Scientist: The target is a single-stranded DNA-binding protein from Paracoccus: MQNIVILAGTIRQAPETRTTRTGTDVTRFKLVTSRPRYSEGRVVRDEKGYRVEDAEWHRIVAFNGLGRTIQQYCDTGTKVLVRGRIHYTKWQDAEGQDRYGCEIVAETVDFLSRAPQSETDDEDEGRFIDEDDIPT

The starting design is an 80-residue minibinder: SPYVERTVERFVERLRRALPDDPETYERLADLIRRIVAGDVEAEDQFVKVAQQNTGSPAFWVIQEVFFELIDLVKEMEAQ

How does it sit?

Colleague: Its third and fourth helices and the loop between them lie against the target's strands. Helix 3 meets the target's turn around Arg21, the loop reaches target His87, and helix 4 stretches from target Trp91 to Arg18. All structures and outcomes here are computed, with each effect inferred by comparing predicted interfaces, not measured. Each variant is judged against the parent, the best design so far.

Scientist: What does Trp61Lys do in helix 4?

Colleague: The binder's tryptophan rests against target Arg59, Thr89, Trp91 and Glu103. The edit is predicted to be advantageous, so this variant becomes the parent. Lysine keeps contact with Thr89 and Trp91, but brings its positive charge near Arg59, and the binder's Glu65 loses a salt bridge to target Arg28. The contacts don't explain the gain.

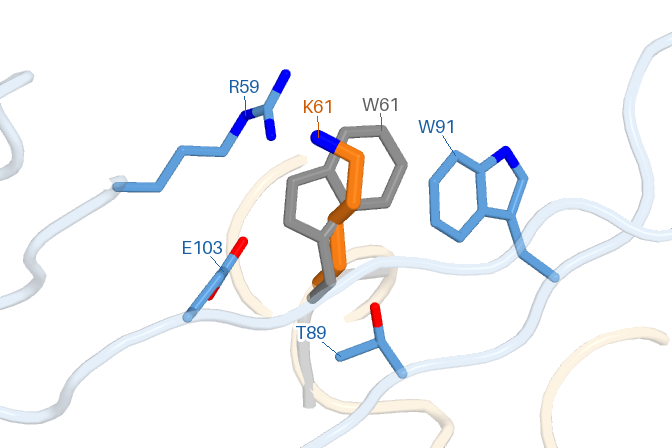
Trp61Lys near target Arg59, Thr89, Trp91 and Glu103, with the old side chain gray, the new one orange and target residues blue. Each close-up shows one of several predicted models, with close polar atoms joined by dashes; the discussion ignores those that don't recur across predictions.

Scientist: And Thr55Leu, in the binder's loop?

Colleague: Threonine touches target Phe63 and Val105, hydrogen-bonds to Arg85, and bonds through its backbone to His87. The variant ranks lower. Leucine preserves all of that except the bond to Arg85, which suggests that a polar partner for the arginine is worth more than extra hydrocarbon.

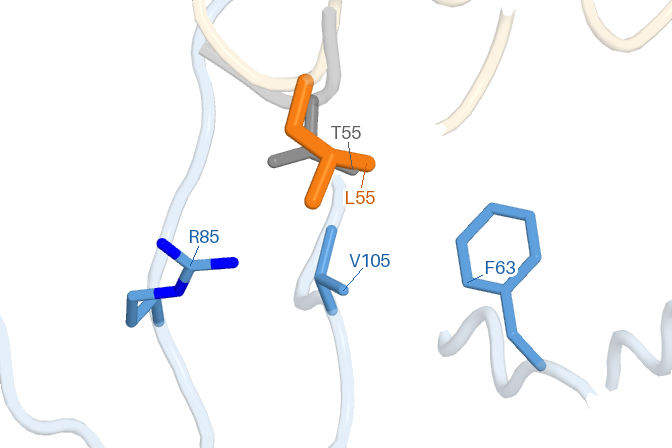
Thr55Leu beside target Phe63, Arg85 and Val105.

Scientist: What about Thr55Glu, replacing that same threonine next to target Arg85 and His87?

Colleague: The predicted effect is strongly positive, and Glu55 joins Lys61 in the parent. Glutamate forms a salt bridge with Arg85 and adds a side-chain hydrogen bond to His87, while lying against His87 and Val105. A long acidic side chain probably suits this spot because it can serve both polar neighbours at once.

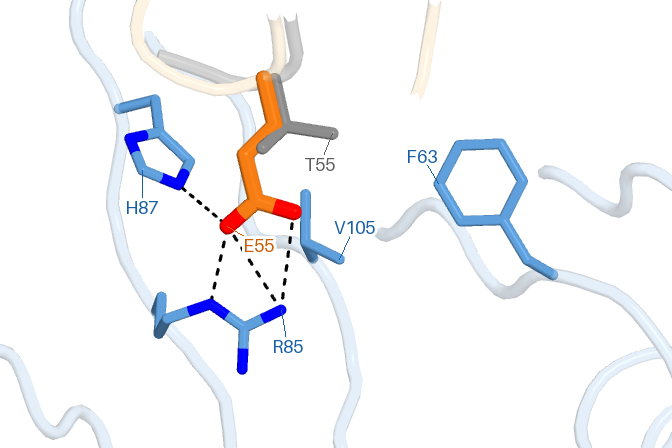
Thr55Glu with target Phe63, Arg85, His87 and Val105.

Scientist: How does Asp45Arg fare in helix 3?

Colleague: The aspartate hydrogen-bonds to target Thr20, Thr22 and Thr24. This edit is predicted to be severely damaging. The complex no longer has a reliable arrangement, so there are no new contacts to read. Arginine is presumably too long for this cluster of hydroxyls, and its side chain cannot accept their hydrogen bonds.

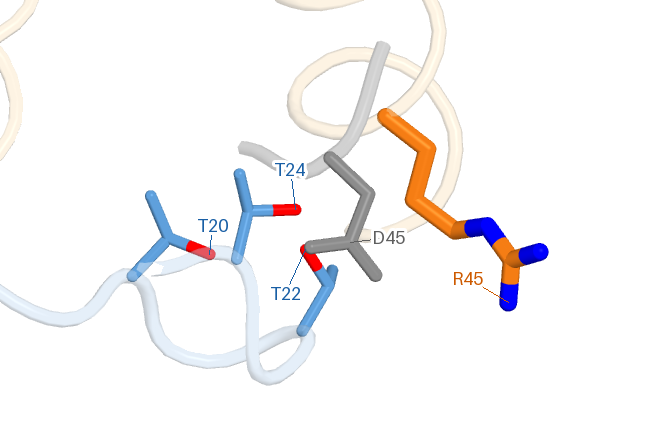
Asp45Arg at target Thr20, Thr22 and Thr24.

Scientist: What happens with Phe68Trp?

Colleague: In helix 4, this phenylalanine lies among target Glu16, Arg18, Val26 and Arg28. The variant ranks far lower. Tryptophan retains those neighbours and adds Thr17, while the binder's Phe60 and Lys61 both lose touch with target Glu103. The larger ring may shift the helix, though that is uncertain, since other contacts appear too.

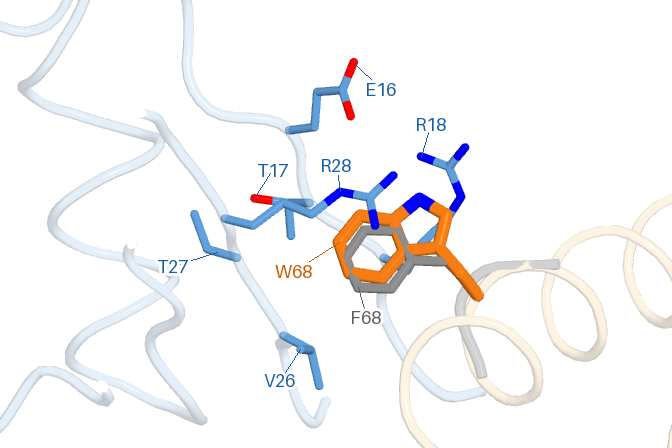
Phe68Trp among target Glu16, Thr17, Arg18, Val26 and Arg28.

Scientist: Suppose the edit is Lys61Met.

Colleague: In this parent, lysine touches target Thr89, Trp91 and Glu103, with Arg59 close by. The predicted effect is negative. Methionine stays against Thr89 and Trp91 and removes the like-charge pairing, but loses Glu103. Lysine's charge may be useful near that glutamate, although no salt bridge is modelled.

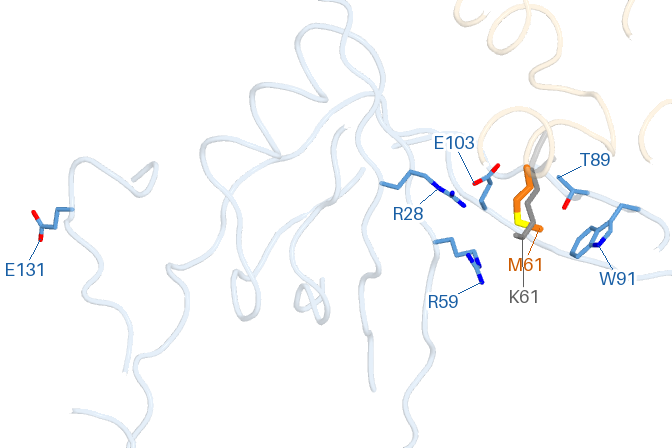
Lys61Met near target Arg59, Thr89, Trp91 and Glu103.

Scientist: And Phe60His, at the start of helix 4?

Colleague: The binder's ring sits against target Phe63, Glu103 and Val105. The variant ranks much lower, and its placement on the target becomes uncertain. Histidine is aromatic too, but smaller and more polar, so it is probably a poor cover for this largely hydrophobic patch.

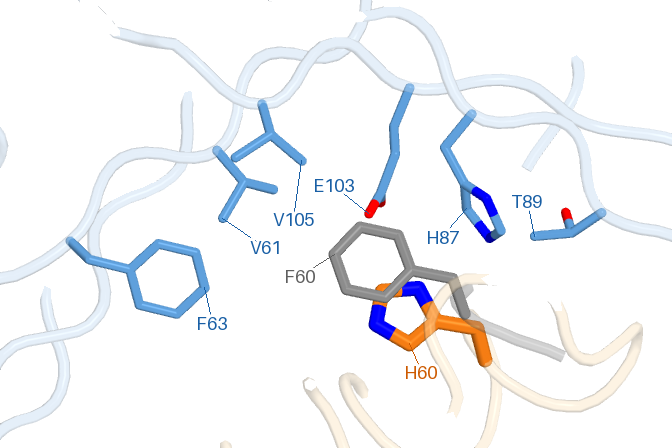
Phe60His by target Val61, Phe63, Glu103 and Val105.

Scientist: What comes of Gln64Leu, one turn along?

Colleague: The glutamine hydrogen-bonds to target Glu103. The edit is predicted to be advantageous and is carried forward alongside Glu55 and Lys61. Leucine gives up the bond and settles against target Val61 and Phe63, while the binder's Lys61 is no longer close to target Arg59. Covering that nonpolar surface seems to outweigh the polar link.

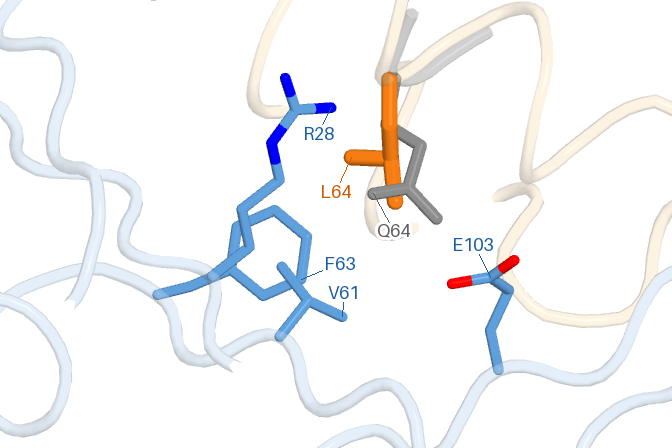
Gln64Leu with target Arg28, Val61, Phe63 and Glu103.

Scientist: How about Phe67Glu?

Colleague: This binder phenylalanine covers target Thr20 and Val26. The predicted effect is strongly negative. Glutamate only grazes Arg18 and Val26, and makes no salt bridge with the arginine. The likely cost is losing a broad ring and placing an unpaired charge beside a hydrophobic residue.

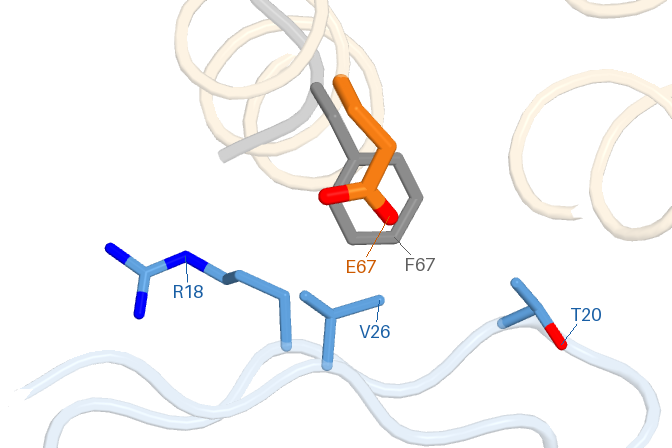
Phe67Glu next to target Arg18, Thr20 and Val26.

Scientist: What does Phe68Lys do to the site the ring occupies between target Glu16, Arg18, Val26 and Arg28?

Colleague: That variant ranks lower. Lysine gains a salt bridge with Glu16, but lies against the like-charged Arg18 and lets go of Val26 and Arg28. The ion pair apparently cannot replace the ring's packing. Taken with the tryptophan result, this suggests a site that needs nonpolar bulk of a particular size.

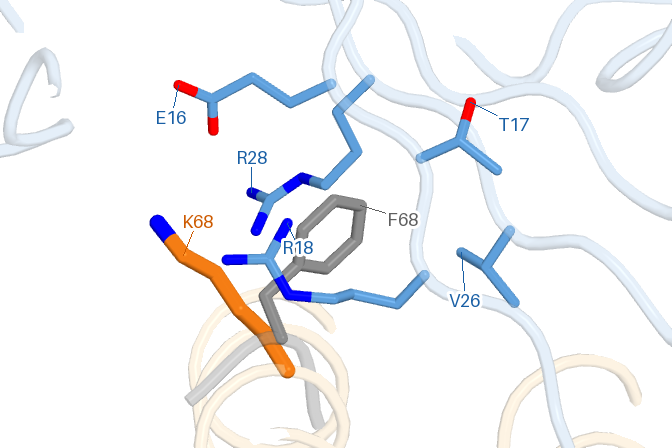
Phe68Lys among target Glu16, Arg18, Val26 and Arg28.

Scientist: What is the prediction for Glu55Asp?

Colleague: The parent's glutamate pairs with target Arg85, hydrogen-bonds to His87, and leans on His87 and Val105. The edit is predicted to be damaging. Aspartate keeps the salt bridge and the Val105 contact, but holds His87 only through a backbone bond. Being one carbon shorter, it seems unable to engage both partners fully, so reach matters as well as charge.

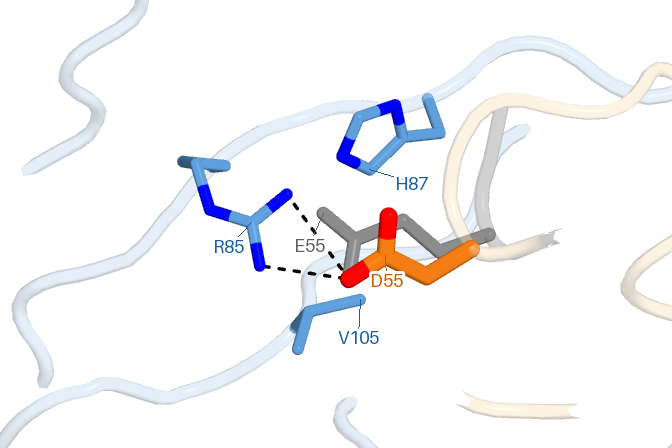
Glu55Asp beside target Arg85, His87 and Val105.

Scientist: And Glu44Pro, in helix 3?

Colleague: This glutamate lies against target Thr20 and Arg21, making a salt bridge with the arginine and a hydrogen bond to its backbone. The variant ranks far lower. Proline touches only Thr20, and the binder's Ile36, Val41 and Val74 also lose Arg21. The glutamate probably holds that arginine in place for its neighbours, though proline may also distort the helix.

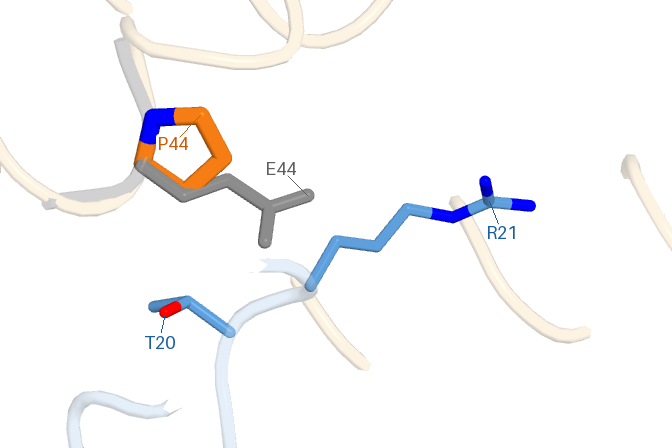
Glu44Pro at target Thr20 and Arg21.

Scientist: What about Asp45Ser, where the aspartate bonds to target Thr20, Thr22 and Thr24?

Colleague: It is predicted to be tolerated, with about the same rank, and the parent keeps its aspartate. Serine hydrogen-bonds to the same threonines. A small polar group appears sufficient here, even without a negative charge.

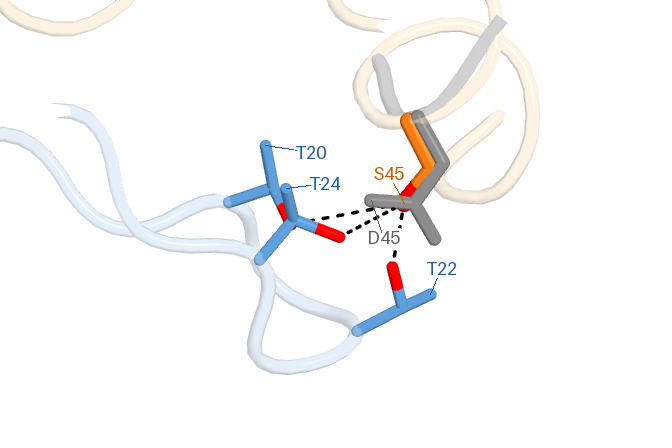
Asp45Ser with target Thr20, Thr22 and Thr24.

Scientist: How does Phe60Thr turn out?

Colleague: The binder's phenylalanine now contacts target Val61, Phe63, Glu103 and Val105. The predicted effect is heavily negative. Threonine merely brushes Thr89 and Glu103, and the binder's Glu55 loses its hydrogen bond to target His87. As with histidine, a smaller, more polar residue probably leaves the patch poorly filled, and here the neighbouring loop seems to suffer too.

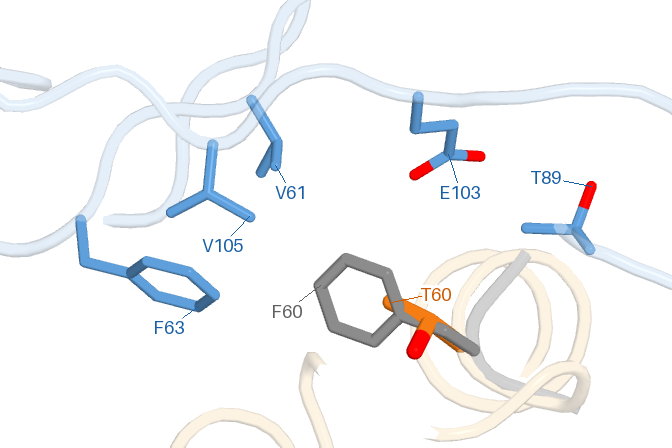
Phe60Thr near target Val61, Phe63, Thr89, Glu103 and Val105.

Scientist: And Asp45Asn, at the aspartate held by the target's threonine cluster?

Colleague: The predicted effect is neutral, so the parent stands. Asparagine is similar in size and maintains the bonds to Thr20, Thr22 and Thr24. Together with serine and arginine, it points to a need for compact hydrogen-bonding side chains.

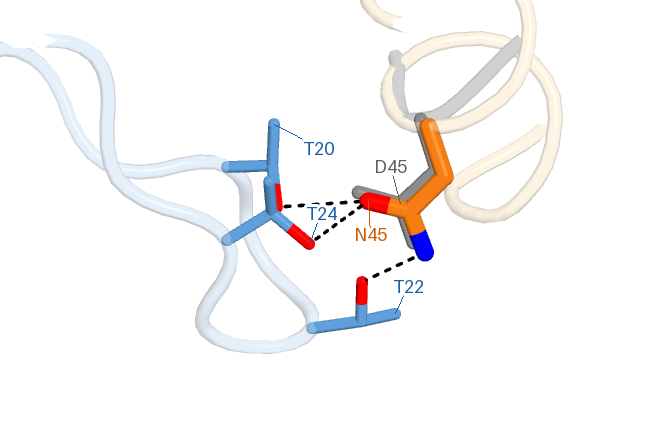
Asp45Asn facing target Thr20, Thr22 and Thr24.

Scientist: Glu55Thr restores the starting residue in place of the glutamate that links target Arg85 and His87. What follows?

Colleague: The variant ranks lower. Threonine still touches His87 and Val105, but offers Arg85 a hydrogen bond instead of a salt bridge, and bonds to His87 only through the backbone. Glutamate's advantage therefore persists with Leu64 in the binder, probably owing to its charge and length.

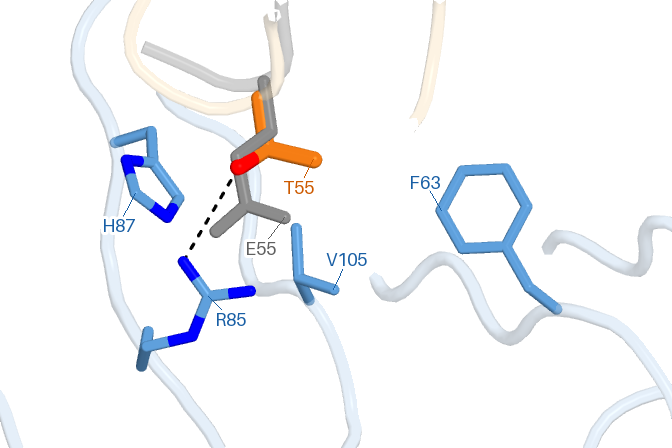
Glu55Thr with target Phe63, Arg85, His87 and Val105.

Scientist: What does Phe67Tyr do to the ring lying over target Thr20 and Val26?

Colleague: The edit is predicted to be tolerated, with no clear gain, and is not carried forward. Tyrosine keeps both contacts, touches Arg18 and hydrogen-bonds to its backbone. Given the glutamate result, the ring seems to do the work, with the added bond perhaps just repaying the hydroxyl's lost contact with water.

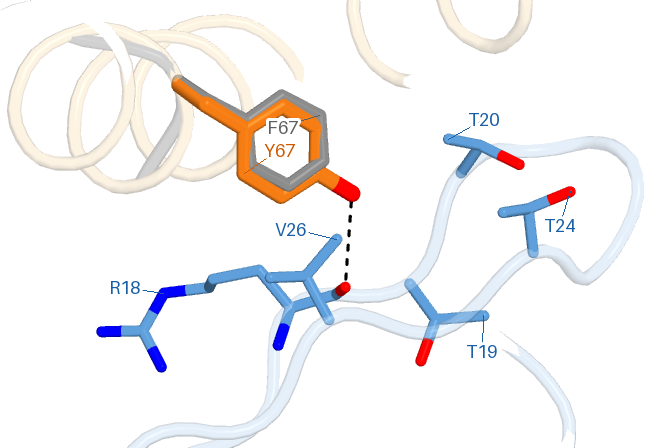
Phe67Tyr beside target Arg18, Thr20 and Val26.

Scientist: And Glu55Ile, exchanging the acidic partner of target Arg85 and His87 for a branched hydrocarbon?

Colleague: It is predicted to be damaging. Isoleucine rests against His87 and Val105 but makes no polar bonds. The binder's Phe60 also loses target Val61, and its Lys61 loses target Glu103. As with leucine, nonpolar contact appears insufficient where Arg85 is left without a partner.

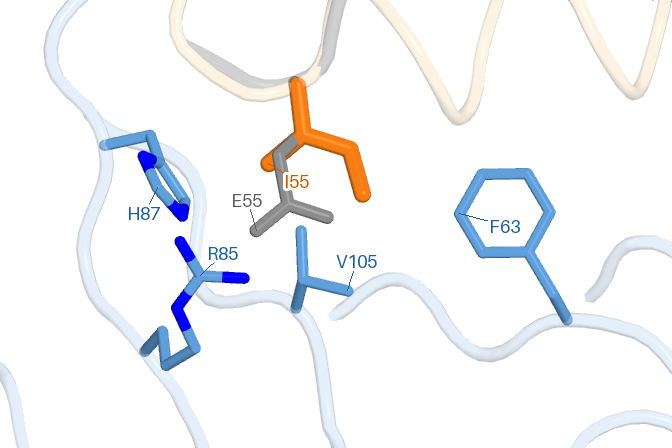
Glu55Ile near target Phe63, Arg85, His87 and Val105.

Scientist: Which design ranks highest overall?

Colleague: The one combining Thr55Glu, Trp61Lys and Gln64Leu. It ranks far above the start and its interface is confidently predicted, though whether it really binds is unknown. Its sequence is: SPYVERTVERFVERLRRALPDDPETYERLADLIRRIVAGDVEAEDQFVKVAQQNEGSPAFKVILEVFFELIDLVKEMEAQ

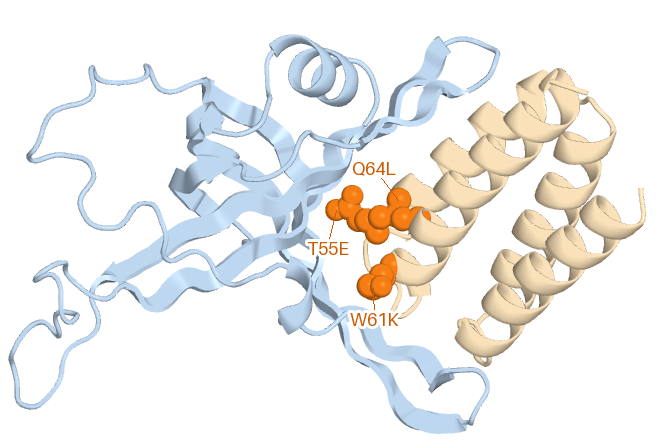
The whole final complex, with the target pale blue, the binder pale orange and the side chains that differ from the start as orange spheres.

Scientist: So what does this target want from a binder?

Colleague: The predictions favor a nonpolar face on helix 4, with polar anchors around it. On that face they favor phenylalanine at binder position 60 and leucine at 64 over target Val61 and Phe63, phenylalanine or tyrosine at 67 over target Thr20 and Val26, and phenylalanine at 68 between target Arg18 and Arg28.

For the anchors, they favor glutamate at binder position 55, long enough to engage both target Arg85 and His87, and glutamate at 44 to hold target Arg21. Position 45 takes aspartate, serine or asparagine against the target's threonines. At 61, lysine is preferred to tryptophan or methionine, for reasons that remain unclear.

They argue against arginine at 45, proline at 44, shorter or uncharged residues at 55, smaller polar residues at 60, and trading the rings at 67 or 68 for charges. Tryptophan at 68 is also disfavored, a reminder that more contacts need not mean better predicted binding.